# Side-chain variants of a minibinder against ATP phosphoribosyltransferase

A surface rich in alanine and proline offers a binder few large side chains to grip. This site on ATP phosphoribosyltransferase from leotiomyceta posed that problem: its helices and loops presented small nonpolar groups and backbone atoms, interspersed with polar and charged residues.

Target sequence: MTAPLQKFKLIFFVPASALTPCKAAIFSAGAGRYPGYTECCFTSRGTGQFRPIEGADPHIGKVGALEEVDEWRVETVCVGRETVGRVVEALKKAHPYEEPAYDVYRMEDF

Starting 69-residue minibinder: SYLDYFKKKYPDFDPYYPVEFENNAYFVARPKGEDDEDIYYIFVFTFTEDENGNLSAEEKIFKAKKRRR

The two are predicted to dock like this:
């Protein structure tokens, strides 16, 4: 018997206009799979914020000003390192930003 | 191959970053002759193969634009 594959939680942030295509890309790459279920994720709307500092080259806002942007947070599970790698590549190719905001967390199996 | 299917059906697009997994494929592609370098398309296919080896696909197609600076 081999050990179960490591699960990863992928969280990413995306403008509303790219939400549907980014979901389609990551699900086609294998994200959000459980026995009996596909396309599994949780999506929430929120407000991101940042303050550019000296030396920044901000896409939005200006140095010293607090910026707030509406965005969607998507979280989904990827089973195995090969899957999360493929899913992250799919996200980067579909996302409108060259450097999308995303995080990958190793999940404990309790 | 799934890329051959794409090239036959969508000859007016130049694909890049093709990814295949199981019976799915996605292609990021630019229209040939498009002046706006930020325009791209995402093609998501779920393929079905009949008994004769012929491919058909459920397709989702999205127009997108890269955001810069």
């Amino acid at each position: 018997m081999t050990a179960p594959l490591q699960k990863f939680k992928l969280i990413f942030f995306v403008p509303a206009s790219a939400l549907t295509p980014c979901k389609a890309a990551i699900f086609s790459a294998g994200a959000g799979r459980y026995p009996g279920y596909t396309e599994c994720c949780f999506t929430s709307r929120g407000t991101g914020q940042f303050r550019p500092i000296e030396g920044a080259d901000p896409h939005i806002g200006k140095v010293g000003a607090l910026e707030e942007v509406d965005e969607w947070r998507v979280e989904t599970v990827c089973v195995g390192r090969e899957t999360v790698g493929r899913v992250v590549e799919a996200l980067k190719k579909a996302h409108p930003y060259e450097e999308p905001a995303y995080d990958v967390y190793r999940m404990e199996d309790f | 191959s799934y890329l051959d299917y794409f090239k036959k059906k969508y000859p007016d697009f130049d694909p890049y970053y093709p990814v295949e997994f199981e019976n799915n494929a996605y292609f990021v592609a630019r229209p040939k002759g498009e002046d706006d370098e930020d325009i791209y398309y995402i093609f998501v296919f779920t393929f079905t193969e009949d008994e004769n080896g012929n491919l058909s696909a459920e397709e989702k197609i999205f127009k997108a634009k890269k955001r810069r600076r």

All structures and effects on binding described here were computed, and none was measured. Each trial compared a single mutation with the parent, the best design up to that point, and only mutations that improved on the parent were carried forward.

## Trial 1: R67Q

Binder loop residue R67 lay against target P15, P96 and Y97, with a backbone-to-backbone hydrogen bond to P96. Glutamine was favored by the calculation and entered the parent. Q67 kept all but the P15 contact, which suggested that arginine's charge or length was a liability here.

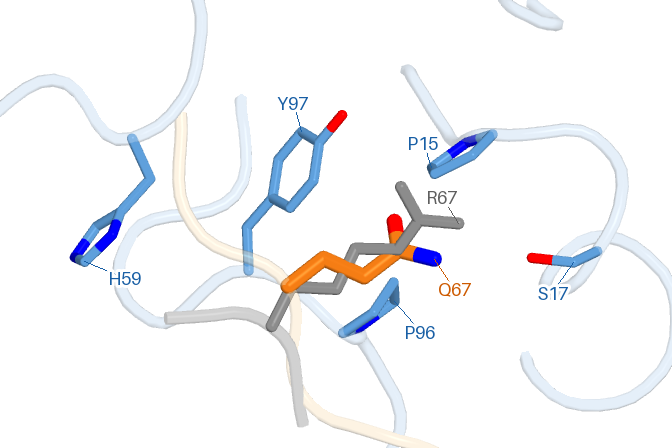
R67Q is shown with the old side chain in gray, the new one in orange, and target P15, S17, H59, P96 and Y97 in blue. These views use one predicted model apiece and draw its polar contacts as dashes; some don't hold up in repeat predictions, and the text doesn't count them.

## Trial 2: F62Q

F62, on the binder's fifth strand, covered target helix residues T20, P21 and A24. Glutamine was predicted to destabilize the complex severely. No reliable binding geometry emerged; a polar amide was probably a poor substitute for a ring on this largely nonpolar patch.

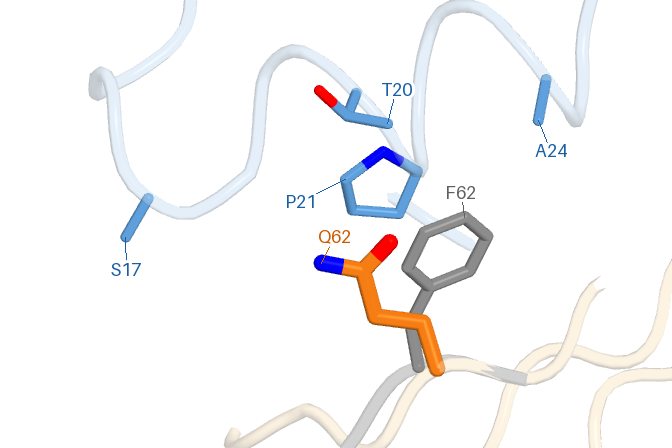
F62Q is shown with target S17, T20, P21 and A24.

## Trial 3: F21D

On the binder's second strand, F21 rested against target A29, G30 and R86. The aspartate variant was expected to be a much weaker binder. Its placement was uncertain, but any attraction to target R86 apparently could not replace the broad aromatic surface.

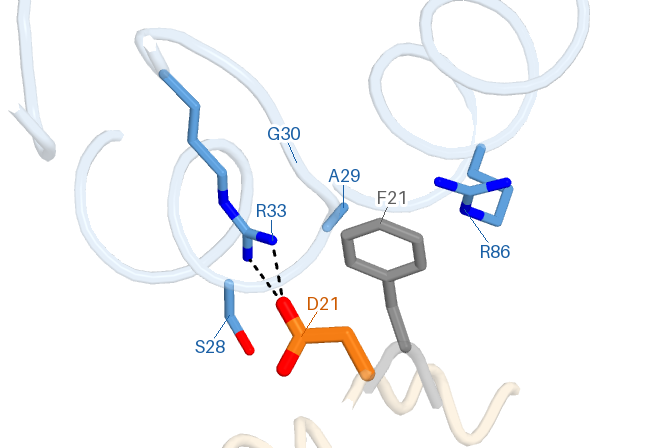
F21D is shown with target S28, A29, G30, R33 and R86.

## Trial 4: R69L

The binder's terminal residue, R69, contacted target F50 and Y97 in this parent. Leucine was predicted to be neutral and was not retained. L69 touched the same residues and formed a main-chain hydrogen bond with target H59, suggesting that hydrocarbon contact served about as well without the charge.

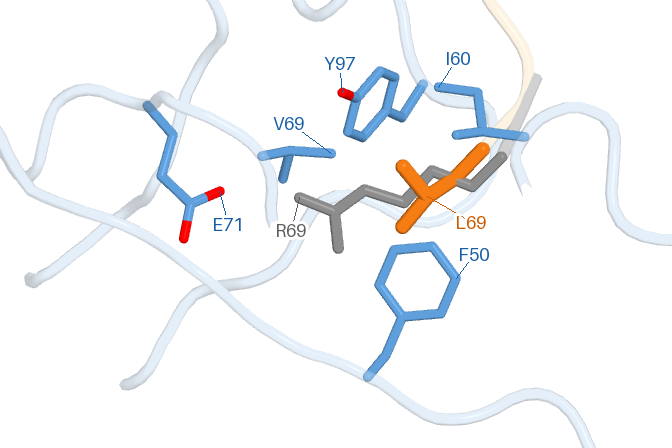
R69L is shown with target F50, I60, V69, E71 and Y97.

## Trial 5: Q67K

Binder Q67 sat against target P96 and Y97, its backbone hydrogen-bonded to that of P96. Lysine was disfavored by the calculation. The model was too uncertain to assign contacts, but together with the arginine comparison, the result pointed to a cost for long, positively charged side chains here.

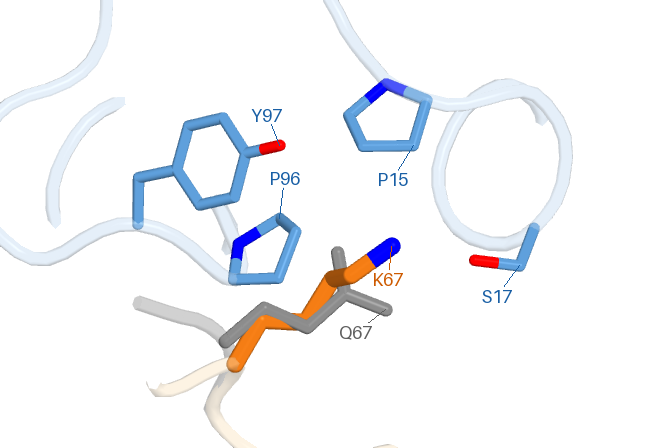
Q67K is shown with target P15, S17, P96 and Y97.

## Trial 6: Y40T

Y40, on the binder's fourth strand, hydrogen-bonded to the backbone of target A94 and H95, where a helix ended. Threonine was predicted to be deleterious. The variant could not be placed reliably; threonine retained a hydroxyl but was probably too short to deliver it to that backbone.

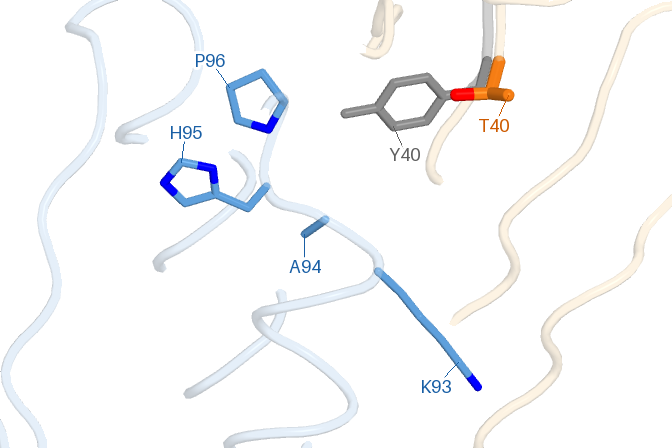
Y40T is shown with target K93, A94, H95 and P96.

## Trial 7: Y16E

Binder loop residue Y16 made no persistent contact with the target. Glutamate was strongly favored by the calculation, and Y16E/R67Q became the parent. E16 only grazed target K93. Attraction between their opposite charges may have helped, although so slight a contact did not explain the size of the gain.

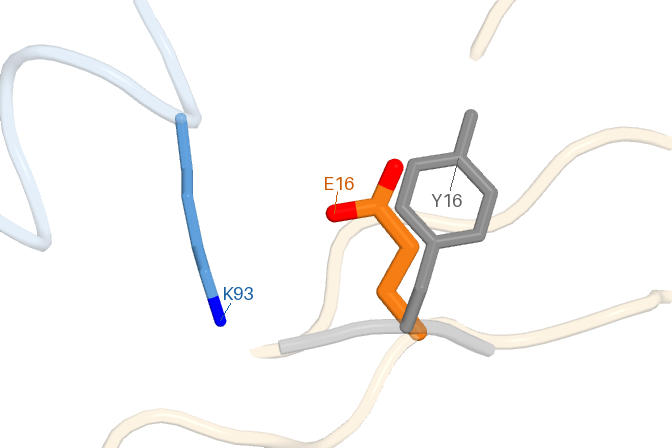
Y16E is shown with target K93.

## Trial 8: R69S

In the new parent, binder R69 formed a salt bridge with target E71 and leaned on Y97. The serine variant was expected to be a weaker binder. S69 merely brushed target D57, H59, I60 and Y97, although binder K66 gained contact with target P96. Since leucine had been tolerated, lost side-chain surface was a likelier cause than lost charge.

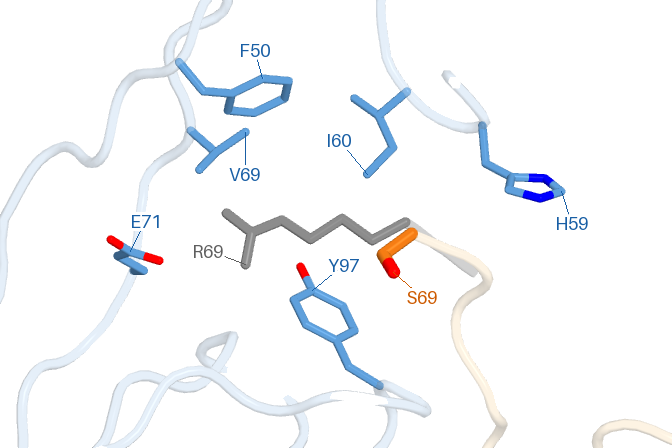
R69S is shown with target F50, H59, I60, V69, E71 and Y97.

## Trial 9: R68N

R68, in the binder's tail, lay against target H59. Asparagine was predicted to destabilize the complex. N68 still touched H59, and binder F21 gained contact with target R33, so the contacts did not account for the loss.

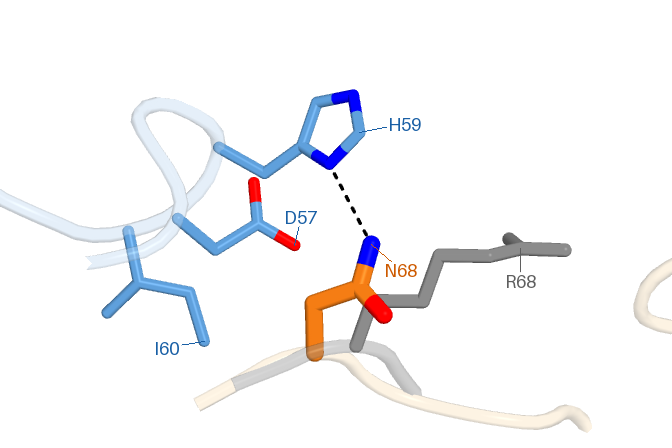
R68N is shown with target D57, H59 and I60.

## Trial 10: Q67E

Binder Q67 contacted target P96 and Y97 and shared a backbone hydrogen bond with P96. Glutamate was neither favored nor disfavored by the calculation, so glutamine stayed. E67 preserved these interactions, and binder R69 gained contact with target V69. The position thus appeared to accept neutral or negative side chains more readily than positive ones.

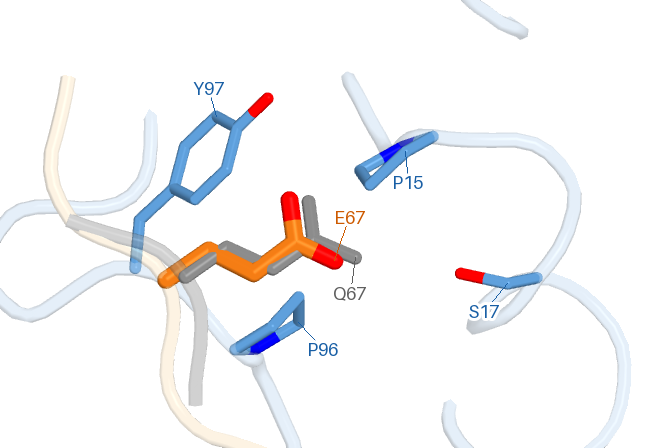
Q67E is shown with target P15, S17, P96 and Y97.

## Trial 11: Y40R

Binder Y40 made hydrogen bonds to the main chain of target A94 and H95. Arginine was predicted to be highly deleterious. No dependable model of the complex resulted. Although long and able to donate hydrogen bonds, arginine probably could not mimic a hydroxyl held on a rigid, uncharged ring.

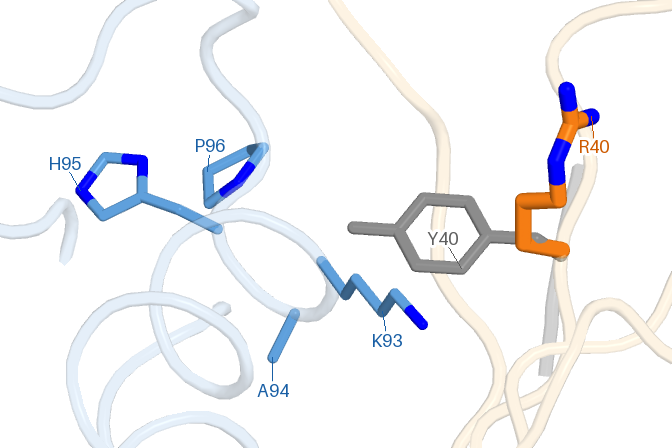
Y40R is shown with target K93, A94, H95 and P96.

## Trial 12: N24T

On the binder's third strand, N24 touched target S28. Threonine was predicted to leave the stability of the complex essentially unchanged. T24 hydrogen-bonded to the backbone of S28, and either small polar side chain appeared adequate here.

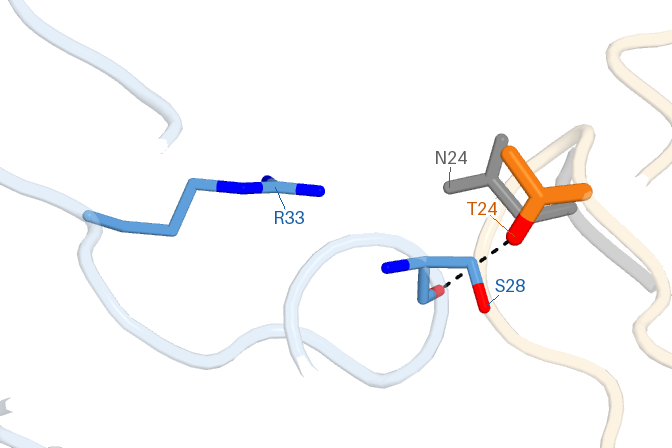
N24T is shown with target S28 and R33.

## Trial 13: E20D

E20, on the binder's second strand, made only glancing contact with target R86. Shortening it to aspartate was predicted to be neutral. D20 remained equally marginal, while binder E16 settled against target K93. Keeping the charge at a peripheral position probably disturbed little.

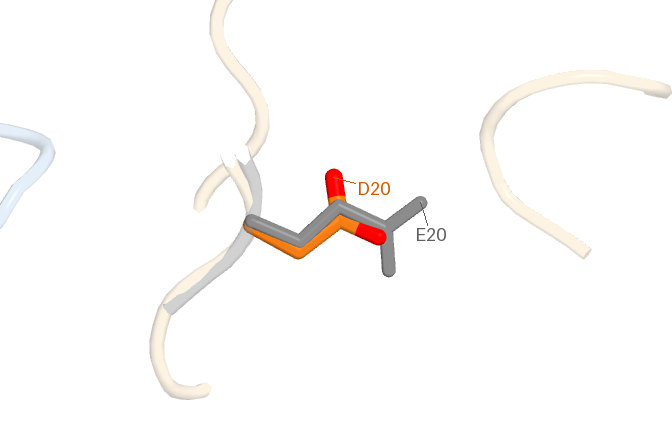
E20D is shown with no target residue close enough to be drawn.

## Trial 14: Y40V

Valine replaced binder Y40, the hydrogen-bond partner of the target backbone at A94 and H95. The mutation was strongly disfavored by the calculation. V40 had no sustained contact with the target, and a hydrogen bond gained between binder K66 and the backbone of target H95 did not compensate. As with threonine and arginine, the result suggested a need for tyrosine's combination of reach, rigidity and hydroxyl.

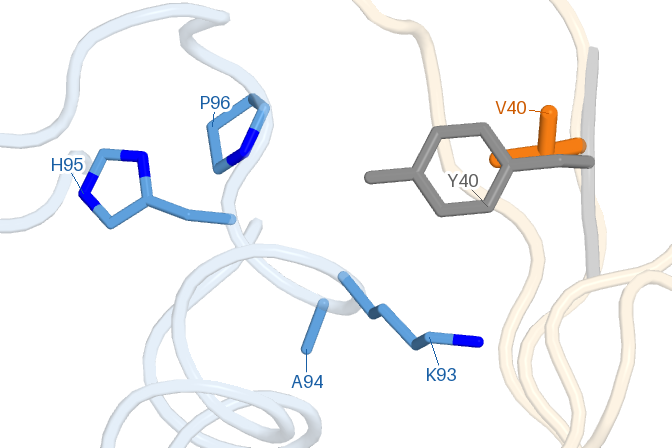
Y40V is shown with target K93, A94, H95 and P96.

## Trial 15: F62Y

The ring of binder F62 lay across target T20, P21 and A24. The tyrosine variant was expected to bind about as well as the parent. Y62 covered the same residues, and binder R69 gained a backbone hydrogen bond with target H59. The ring seemed to be what mattered, with the hydroxyl merely tolerated.

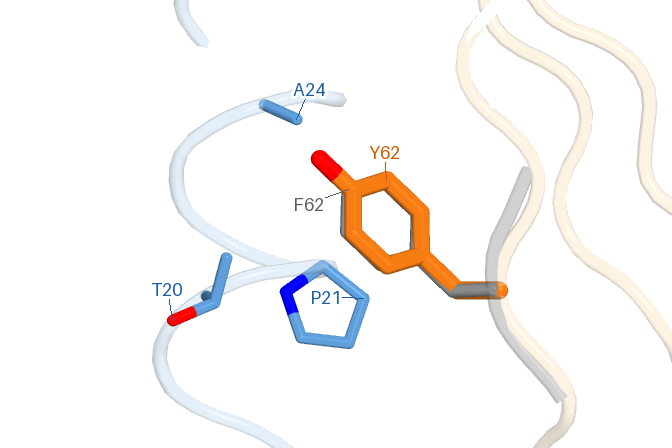
F62Y is shown with target T20, P21 and A24.

## Trial 16: F62T

Threonine was substituted for binder F62, which faced target T20, P21 and A24. This was predicted to destabilize the complex greatly. The variant had no trustworthy bound arrangement, but the glutamine, tyrosine and threonine results together implied that this patch needed a broad, probably aromatic, face.

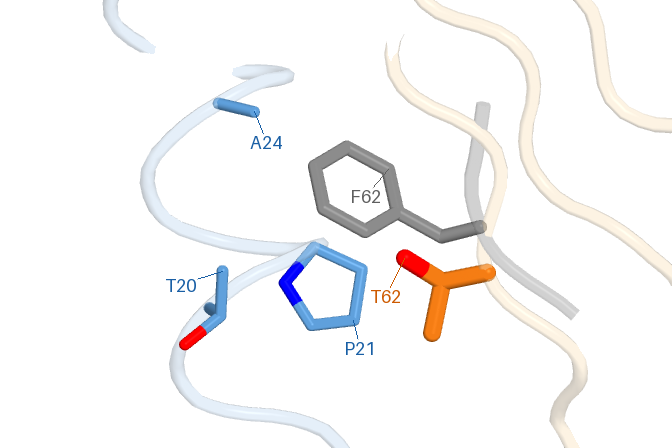
F62T is shown with target T20, P21 and A24.

## Trial 17: Y26L

Y26, on the binder's third strand, contacted target A25, A90, K93 and A94 and hydrogen-bonded to the backbone of A90 and A94. Leucine was predicted to be highly beneficial and joined the parent. L26 touched only target A25 and A90, while binder E16 gained a salt bridge with target K93. The smaller side chain may have fitted the alanines better and let that ion pair form, outweighing the lost hydrogen bonds.

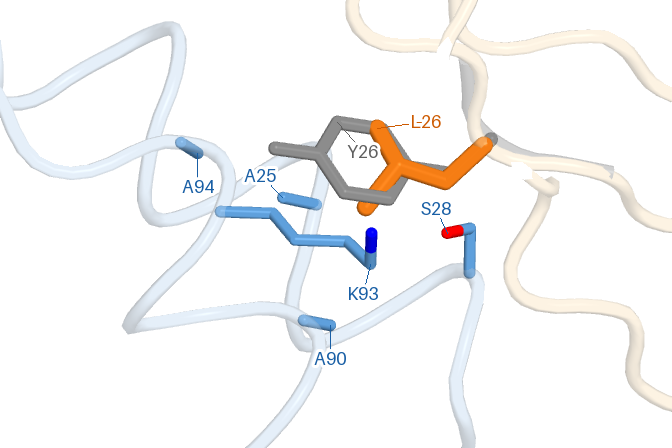
Y26L is shown with target A25, S28, A90, K93 and A94.

## Trial 18: I42F

On the binder's fourth strand, I42 abutted target A94. The phenylalanine variant was expected to be a far weaker binder. F42 reached target P21 as well as A94, but binder F62 lost contact with target T20. The added bulk probably crowded the F62 ring.

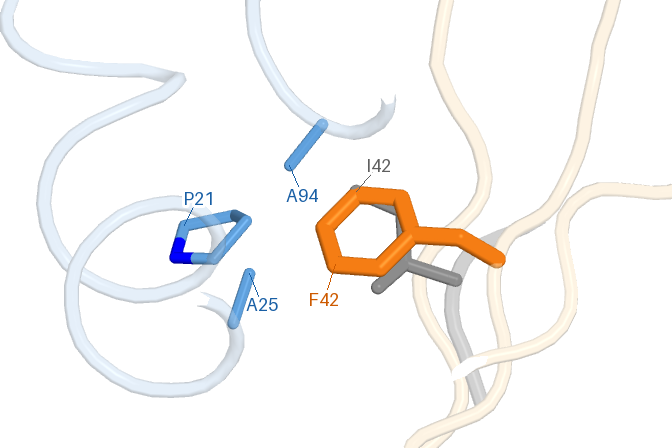
I42F is shown with target P21, A25 and A94.

## Y16E/Y26L/R67Q

The best design in the series carried Y16E/Y26L/R67Q. It was expected to be a much stronger binder than the starting design, and its interface was modelled with confidence.

Final sequence: SYLDYFKKKYPDFDPEYPVEFENNALFVARPKGEDDEDIYYIFVFTFTEDENGNLSAEEKIFKAKKQRR

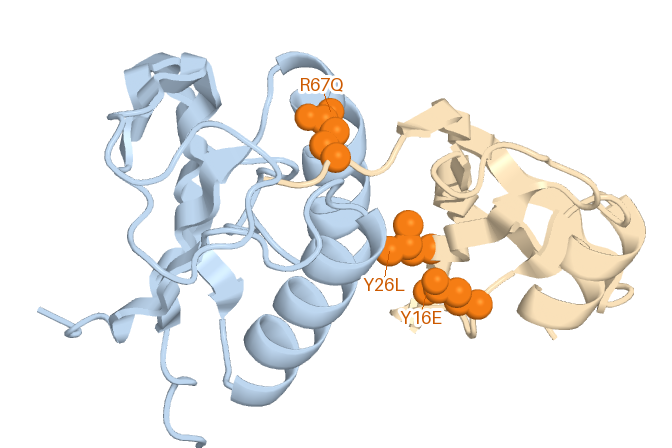
The whole final complex is shown with the target in pale blue, the binder in pale orange and the Y16E/Y26L/R67Q side chains as orange spheres.

The predictions favored binder strands whose nonpolar side chains were sized to the target's helices: phenylalanine or tyrosine at 62 over target T20, P21 and A24, phenylalanine at 21 over target A29, G30 and R86, leucine at 26 against target A25 and A90, and isoleucine at 42 against target A94. The preferred polar residues on the binder were tyrosine at 40 for the backbone of target A94 and H95, glutamate at 16 near target K93, and glutamine or glutamate at 67 beside target P96 and Y97. Its tail fared best with arginine at 68 and either arginine or leucine at 69.

The calculations argued against removing the rings at binder positions 21, 40 and 62, enlarging 42, placing positive charge at 67, or using short polar residues at 68 and 69. Overall, fit appeared to matter more to predicted binding than simply touching more of the target.